# Mutants of a minibinder against a DUF2087 domain-containing protein

The target is a bacterial DUF2087 domain-containing protein.

Target sequence: MSKRKRKINISIFLDDTGKIVQIPVPNRTKIPVLSYLTSKFENDRIYSEKEINEIIDRWHTFGDYFILRRLLIDHRFLERTPNGANYWVVKKVDEKEGDRKWTEGNN

Starting binder sequence: QSFYDDFIVEYDVYPGDEEDEDDEYGYFYKSKSKDSKKFKENEALATELFDKAFDLFEKIVKKNRKKKRLTIILWFNKKGELFRLVQ

Every structure and every effect on binding described here comes from computation, not from experiment.

1. The first mutant carries Y25D, in a binder loop where the tyrosine only grazes the target's P26. Once this change is made, the predicted interaction is weaker than that of the starting design, which stays the current lead. The mutant cannot be placed reliably on the target, and so faint an original contact does not explain the loss.

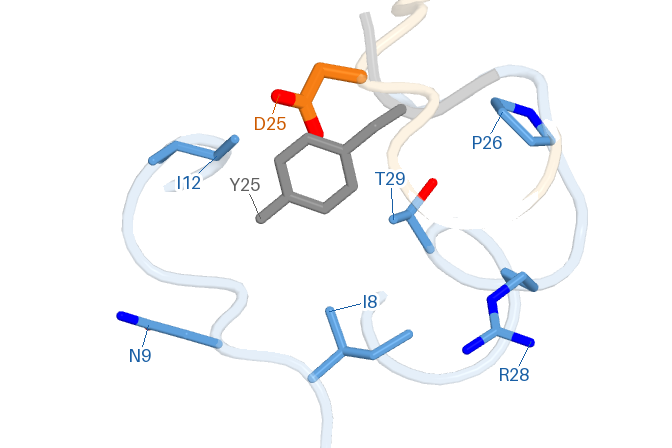
Y25D near target residues I8, N9, I12, P26, R28 and T29, with the old side chain in gray, the new one in orange and the target's residues in blue. In every panel, a dashed line is a polar contact in that particular model; only those that persist from model to model count as bonds in the text.

2. F54D changes a residue in the binder's second helix that rests against the target's I67, R70 and L71. Against the current lead, modelled binding is far weaker. No dependable bound arrangement emerges. Aspartate is short and charged, so it probably cannot cover the nonpolar surface offered by isoleucine, leucine and the arginine's hydrocarbon stem.

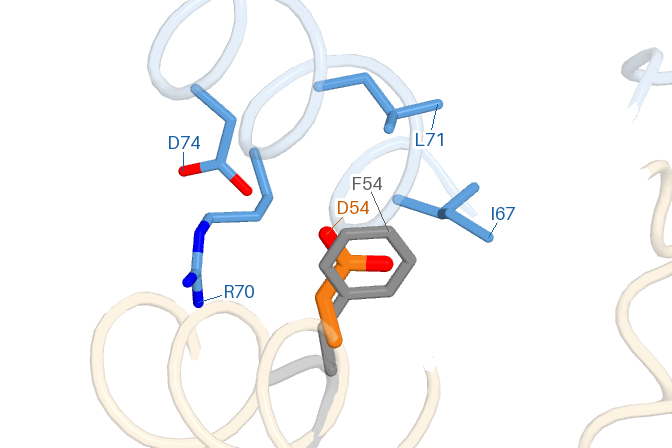
F54D, superimposed on the current lead's pose, with target residues I67, R70, L71 and D74.

3. Y27E alters a binder loop residue that lies against the target's V25 and shares a backbone hydrogen bond with it. Predicted binding after the change is about the same, and the lead keeps its tyrosine. Glutamate preserves both interactions. A bond between backbones needs no particular side chain, which may be why the ring is dispensable here.

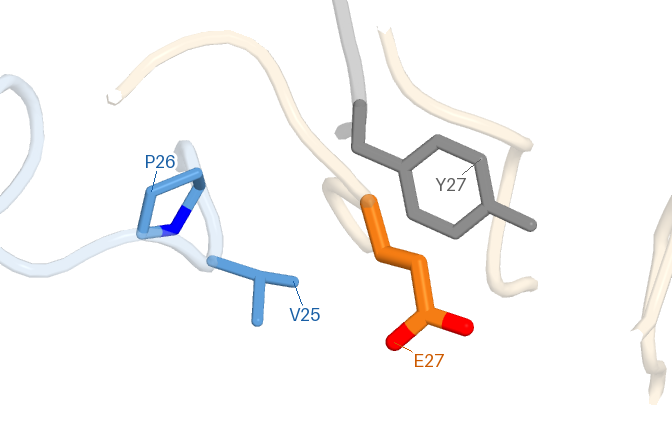
Y27E beside target residues V25 and P26.

4. This mutant combines K40W and F50V. K40, in the binder's first helix, brushes the target's Y65, while F50, in the second, sits against the target's F66 and I67. The pair brings a large loss of predicted affinity and is dropped. Its position on the target is uncertain. Shrinking F50 plausibly leaves a hydrophobic gap, but the bulky new tryptophan could also be responsible.

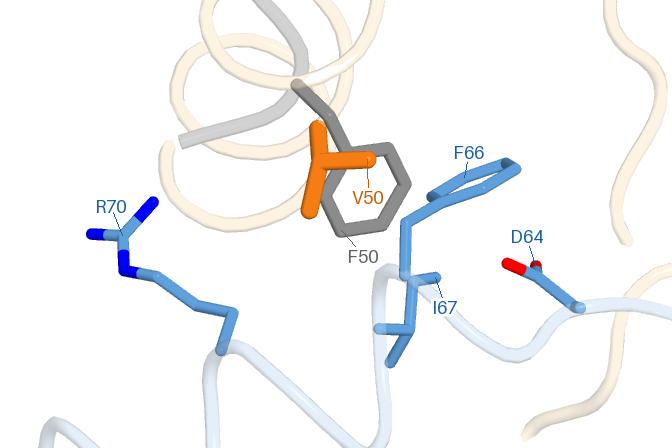
F50V with target residues D64, F66, I67 and R70.

5. F54V puts a small nonpolar side chain in place of the binder's ring that meets the target's I67, R70 and L71. It renders the binder less potent in the prediction, so F54 stays. Again there is no trustworthy pose to inspect. The penalty is milder than with aspartate, suggesting that nonpolar character helps but that size and shape matter too.

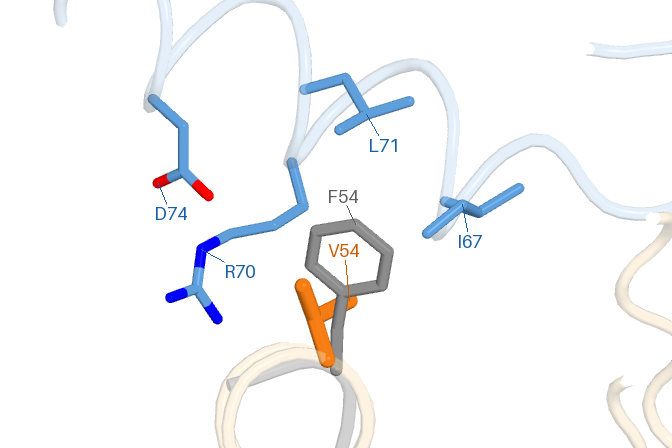
F54V with target residues I67, R70, L71 and D74.

6. F28W enlarges a residue on the binder's second strand that contacts the target's F13, Q22 and I23. Compared with the current lead, it produces roughly equivalent computed binding and is not adopted. The tryptophan only skims the target from Q22 to V25, so close packing at this position seems to contribute little.

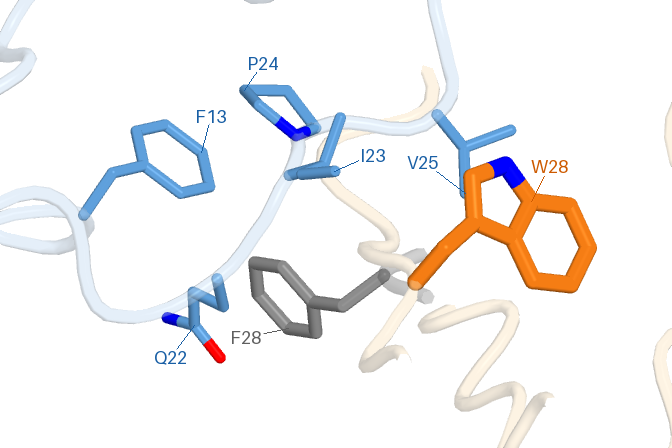
F28W among target residues F13, Q22, I23, P24 and V25.

7. D35R reverses a charge on the binder's second strand, where the aspartate has no lasting contact with the target. Once it is made, the predicted interaction is greatly strengthened, and this mutant becomes the current lead. R35 lies against the target's F66. Elsewhere, the binder's E24 gains packing with the target's R28 and a backbone hydrogen bond to its T29, and the binder's K30 meets the target's Q22. Arginine's length probably lets it reach a ring that aspartate cannot, and removing a negative charge may also suit the region around the target's D64.

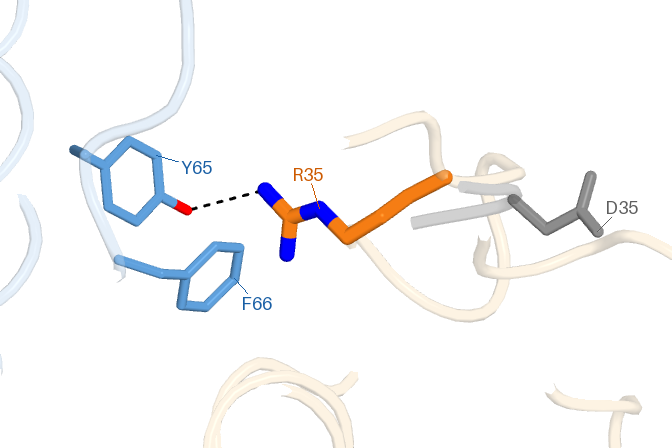
D35R beside target residues Y65 and F66.

8. Y27I and Y29M come together. The binder's Y27 pairs its backbone with the target's V25, while its Y29 pairs with the target's I23 and nestles among I23, V25 and I67. Against the current lead, predicted binding is weaker, and neither change is kept. Those local contacts survive, but others rearrange: the binder gains a contact from Y11 to the target's I67 and loses, among others, the bond from E24 to the target's T29. Since position 27 tolerates glutamate, the loss of the Y29 ring is a reasonable suspect, though this mutant cannot separate the two.

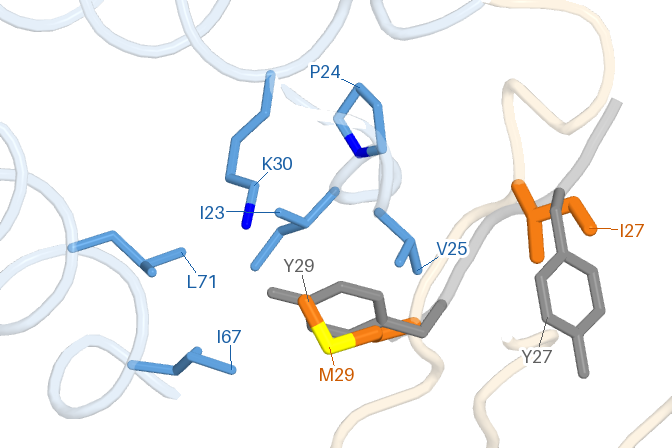
Y29M and Y27I with target residues I23, P24, V25, K30, I67 and L71.

9. Y25D is now made in the lead carrying R35. Here the binder's Y25 hydrogen-bonds to the target's backbone at K7 and N9 and leans on its I8, I12 and T29. Predicted binding after the change is sharply reduced, so the tyrosine stays. D25 touches only the target's P26, and the binder's E24 loses its packing with the target's R28 and its bond to T29. The same change costs more than in mutant 1, probably because the tyrosine now does more work.

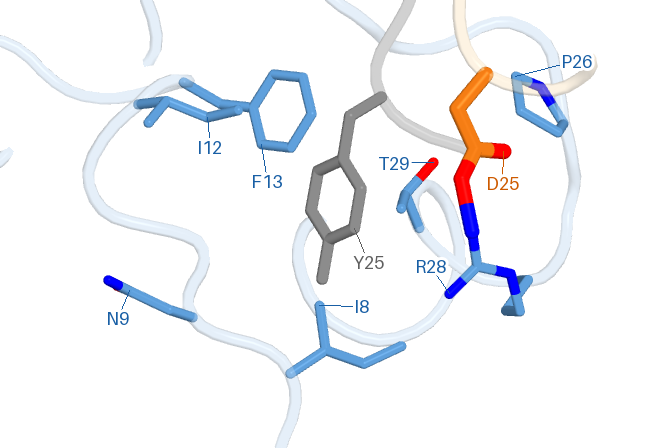
Y25D with target residues I8, N9, I12, F13, P26, R28 and T29.

10. K30R exchanges one positive side chain for another on the binder's second strand, where lysine rests on the target's Q22. The mutant shows a loss of predicted affinity and is set aside. Arginine finds no stable partner, although the binder's S31 gains packing with the target's I67 and its D51 a salt bridge to the target's R80. The slimmer lysine may simply fit Q22 better.

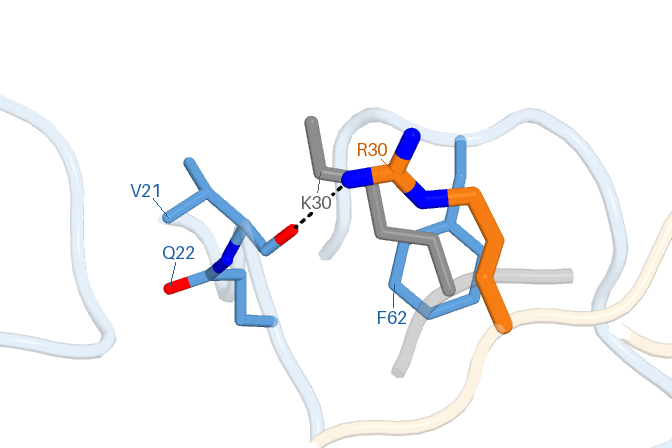
K30R near target residues V21, Q22 and F62.

11. F7Y is paired with E43D. The binder's F7, on the first strand, has no consistent target contact. Its E43, in the second helix, lies near the target's like-charged E49, but hydrogen-bonds to N53 and Y65, packs against Y65 and F66, and forms a salt bridge with R69. The changes render the binder far less potent in the prediction, and the lead stands. Neither new residue holds a target contact, and the binder shifts position. Aspartate may be too short for this polar network despite keeping the charge, though F7Y could contribute.

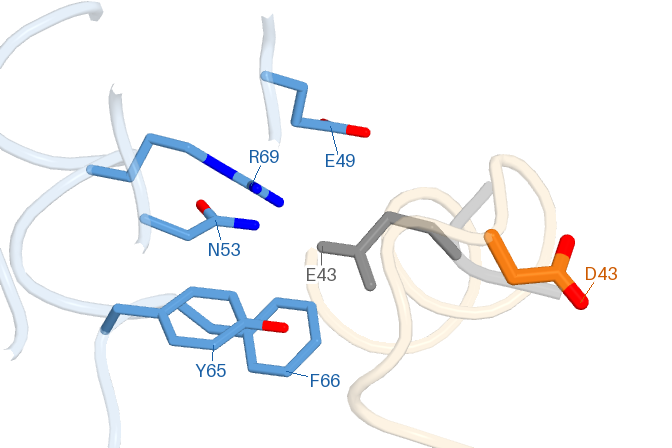
E43D with target residues E49, N53, Y65, F66 and R69.

12. P15G changes a binder loop residue with no regular target contact, and S33V changes a second-strand residue that just reaches the target's D64 and F66. Compared with the current lead, the pair produces tighter modelled binding, and both are carried forward. V33 now packs against D64 and F66, while G15 still has no partner. The binder's Y25 gains packing with the target's N9 and F13, although some contacts disappear, including that of the binder's F28 with F13. Valine suits strands and adds nonpolar surface, a plausible explanation, but a more flexible loop may share the credit.

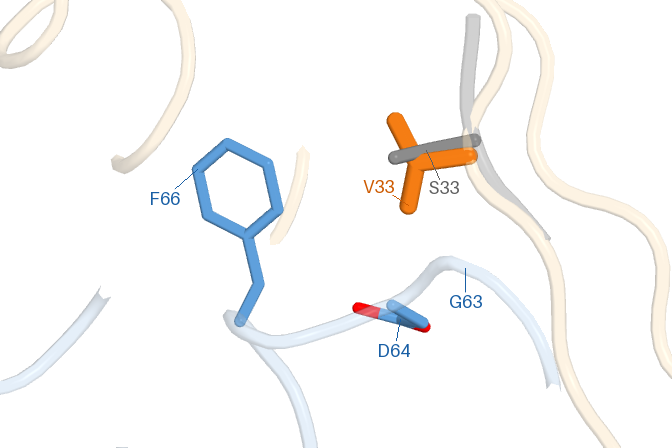
S33V beside target residues G63, D64 and F66.

13. Y27H and E43V alter the binder's loop tyrosine, which lies on the target's V25 and P26, and the glutamate that bonds to the target's N53, Y65 and R69. Once they are made, the predicted interaction is severely undermined, and the lead is unchanged. No reliable complex is obtained. Valine cannot supply glutamate's side-chain hydrogen bonds or salt bridge, which is a likely cause, although histidine's part is unknown.

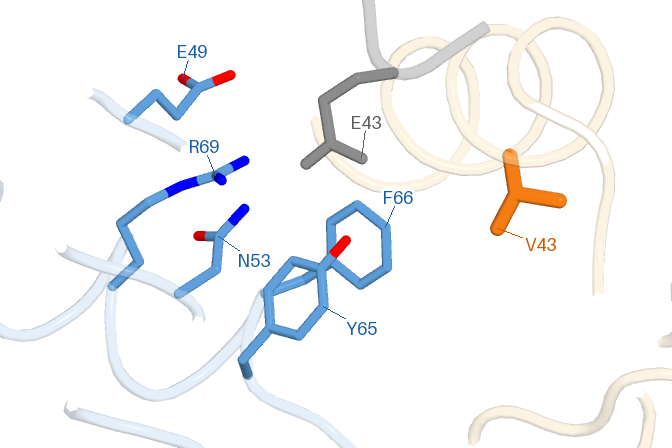
E43V, superimposed on the current lead's pose, with target residues E49, N53, Y65, F66 and R69.

14. V33K and F54W replace the binder's valine on the target's D64 and F66 and its phenylalanine on the target's I67, R70 and L71. Against the current lead, computed binding is far weaker, and both are discarded. K33 keeps D64 but loses F66, while W54 retains the old ring's partners. Other contacts reshuffle, with the binder's E43 no longer packing against the target's Y65. Either poorer cover of F66 from position 33 or crowding by tryptophan could be responsible.

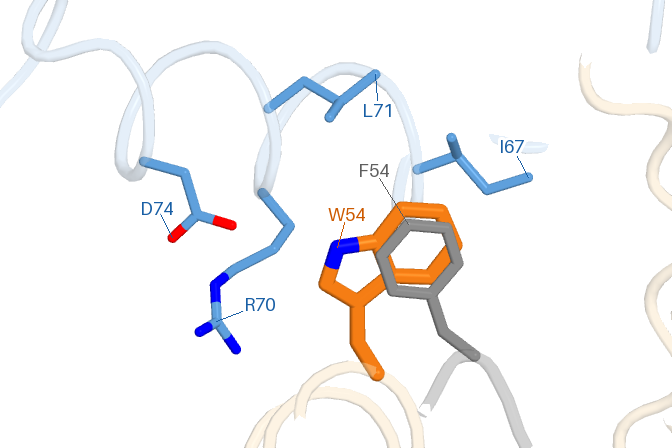
F54W with target residues I67, R70, L71 and D74.

15. F54Y and V61L both fall in the binder's second helix, where F54 covers the target's I67, R70 and L71 and V61 has no settled contact. Predicted binding after these changes is essentially unchanged, and the lead stays as it is. Y54 keeps I67 and R70 but loses L71, while L61 reaches the target's V25. A similarly sized ring appears acceptable, although the leucine might be masking a cost.

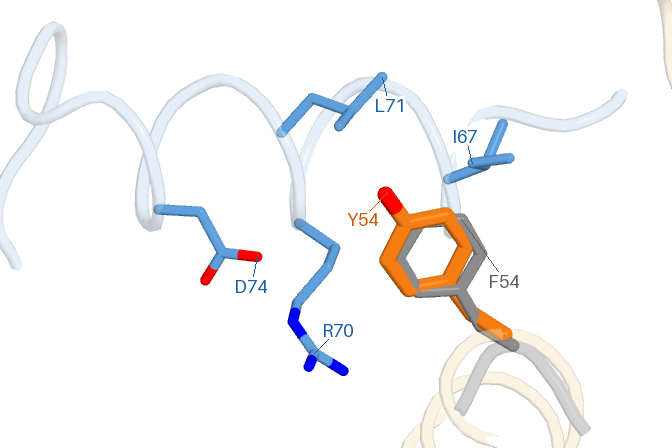
F54Y with target residues I67, R70, L71 and D74.

16. F28Q and E43M change the binder's strand residue that now rests only on the target's Q22 and the glutamate linking the target's N53, Y65 and R69. This mutant shows a large loss of predicted affinity and is not kept. Q28 still meets Q22, but M43 retains only packing with the target's F66, and the binder's E24 lets go of the target's R28 and T29. Methionine has length without glutamate's polar end, so the lost bonds probably matter, though an effect of F28Q cannot be excluded.

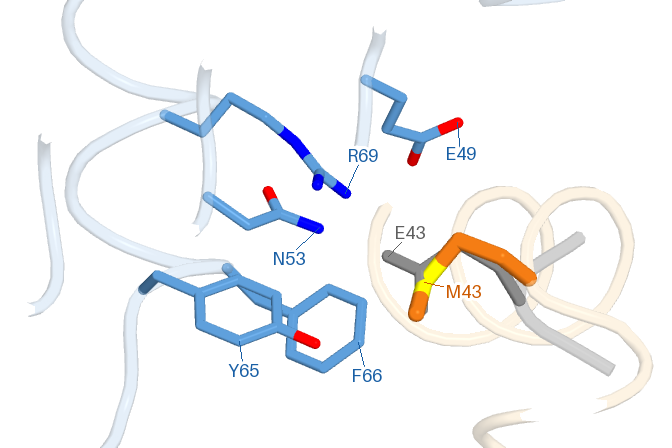
E43M with target residues E49, N53, Y65, F66 and R69.

The best design overall is mutant 12, which carries P15G, S33V and D35R and is predicted to bind far better than the starting design.

Final sequence: QSFYDDFIVEYDVYGGDEEDEDDEYGYFYKSKVKRSKKFKENEALATELFDKAFDLFEKIVKKNRKKKRLTIILWFNKKGELFRLVQ

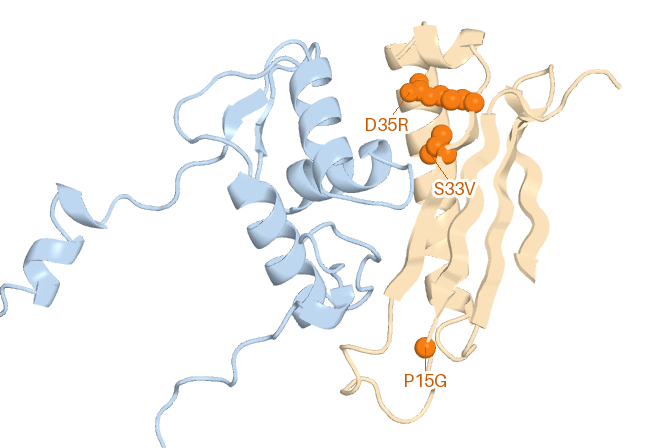
The whole final complex, with the target in pale blue, the binder in pale orange and the side chains that differ from the start as orange spheres.

The predictions favor a binder that covers the target's hydrophobic F66, I67 and L71. The binder's Y29, F50 and F54 supply rings, while V33, A46 and the long R35 gather around F66. Position 54 does best with a ring about the size of phenylalanine. Polar contacts border this patch: the binder's E43 bonds to the target's N53, Y65 and R69, and its D51 and D55 form salt bridges with the target's R70.

Along the target's I23 to V25, the models favor backbone pairing through binder positions 27 and 29, with some freedom of side chain at 27 and 28. Nearby, they favor the binder's Y25 against the target's I8, N9, I12 and F13, its E24 against the target's R28, and lysine over arginine at binder position 30.

The changes to avoid, by these predictions, are aspartate at binder position 25 and small or acidic residues at 54. Every mutant that replaces the binder's E43, F50 or Y29 also fares worse, as does the one combining V33K and F54W, although each of these warnings rests on paired changes.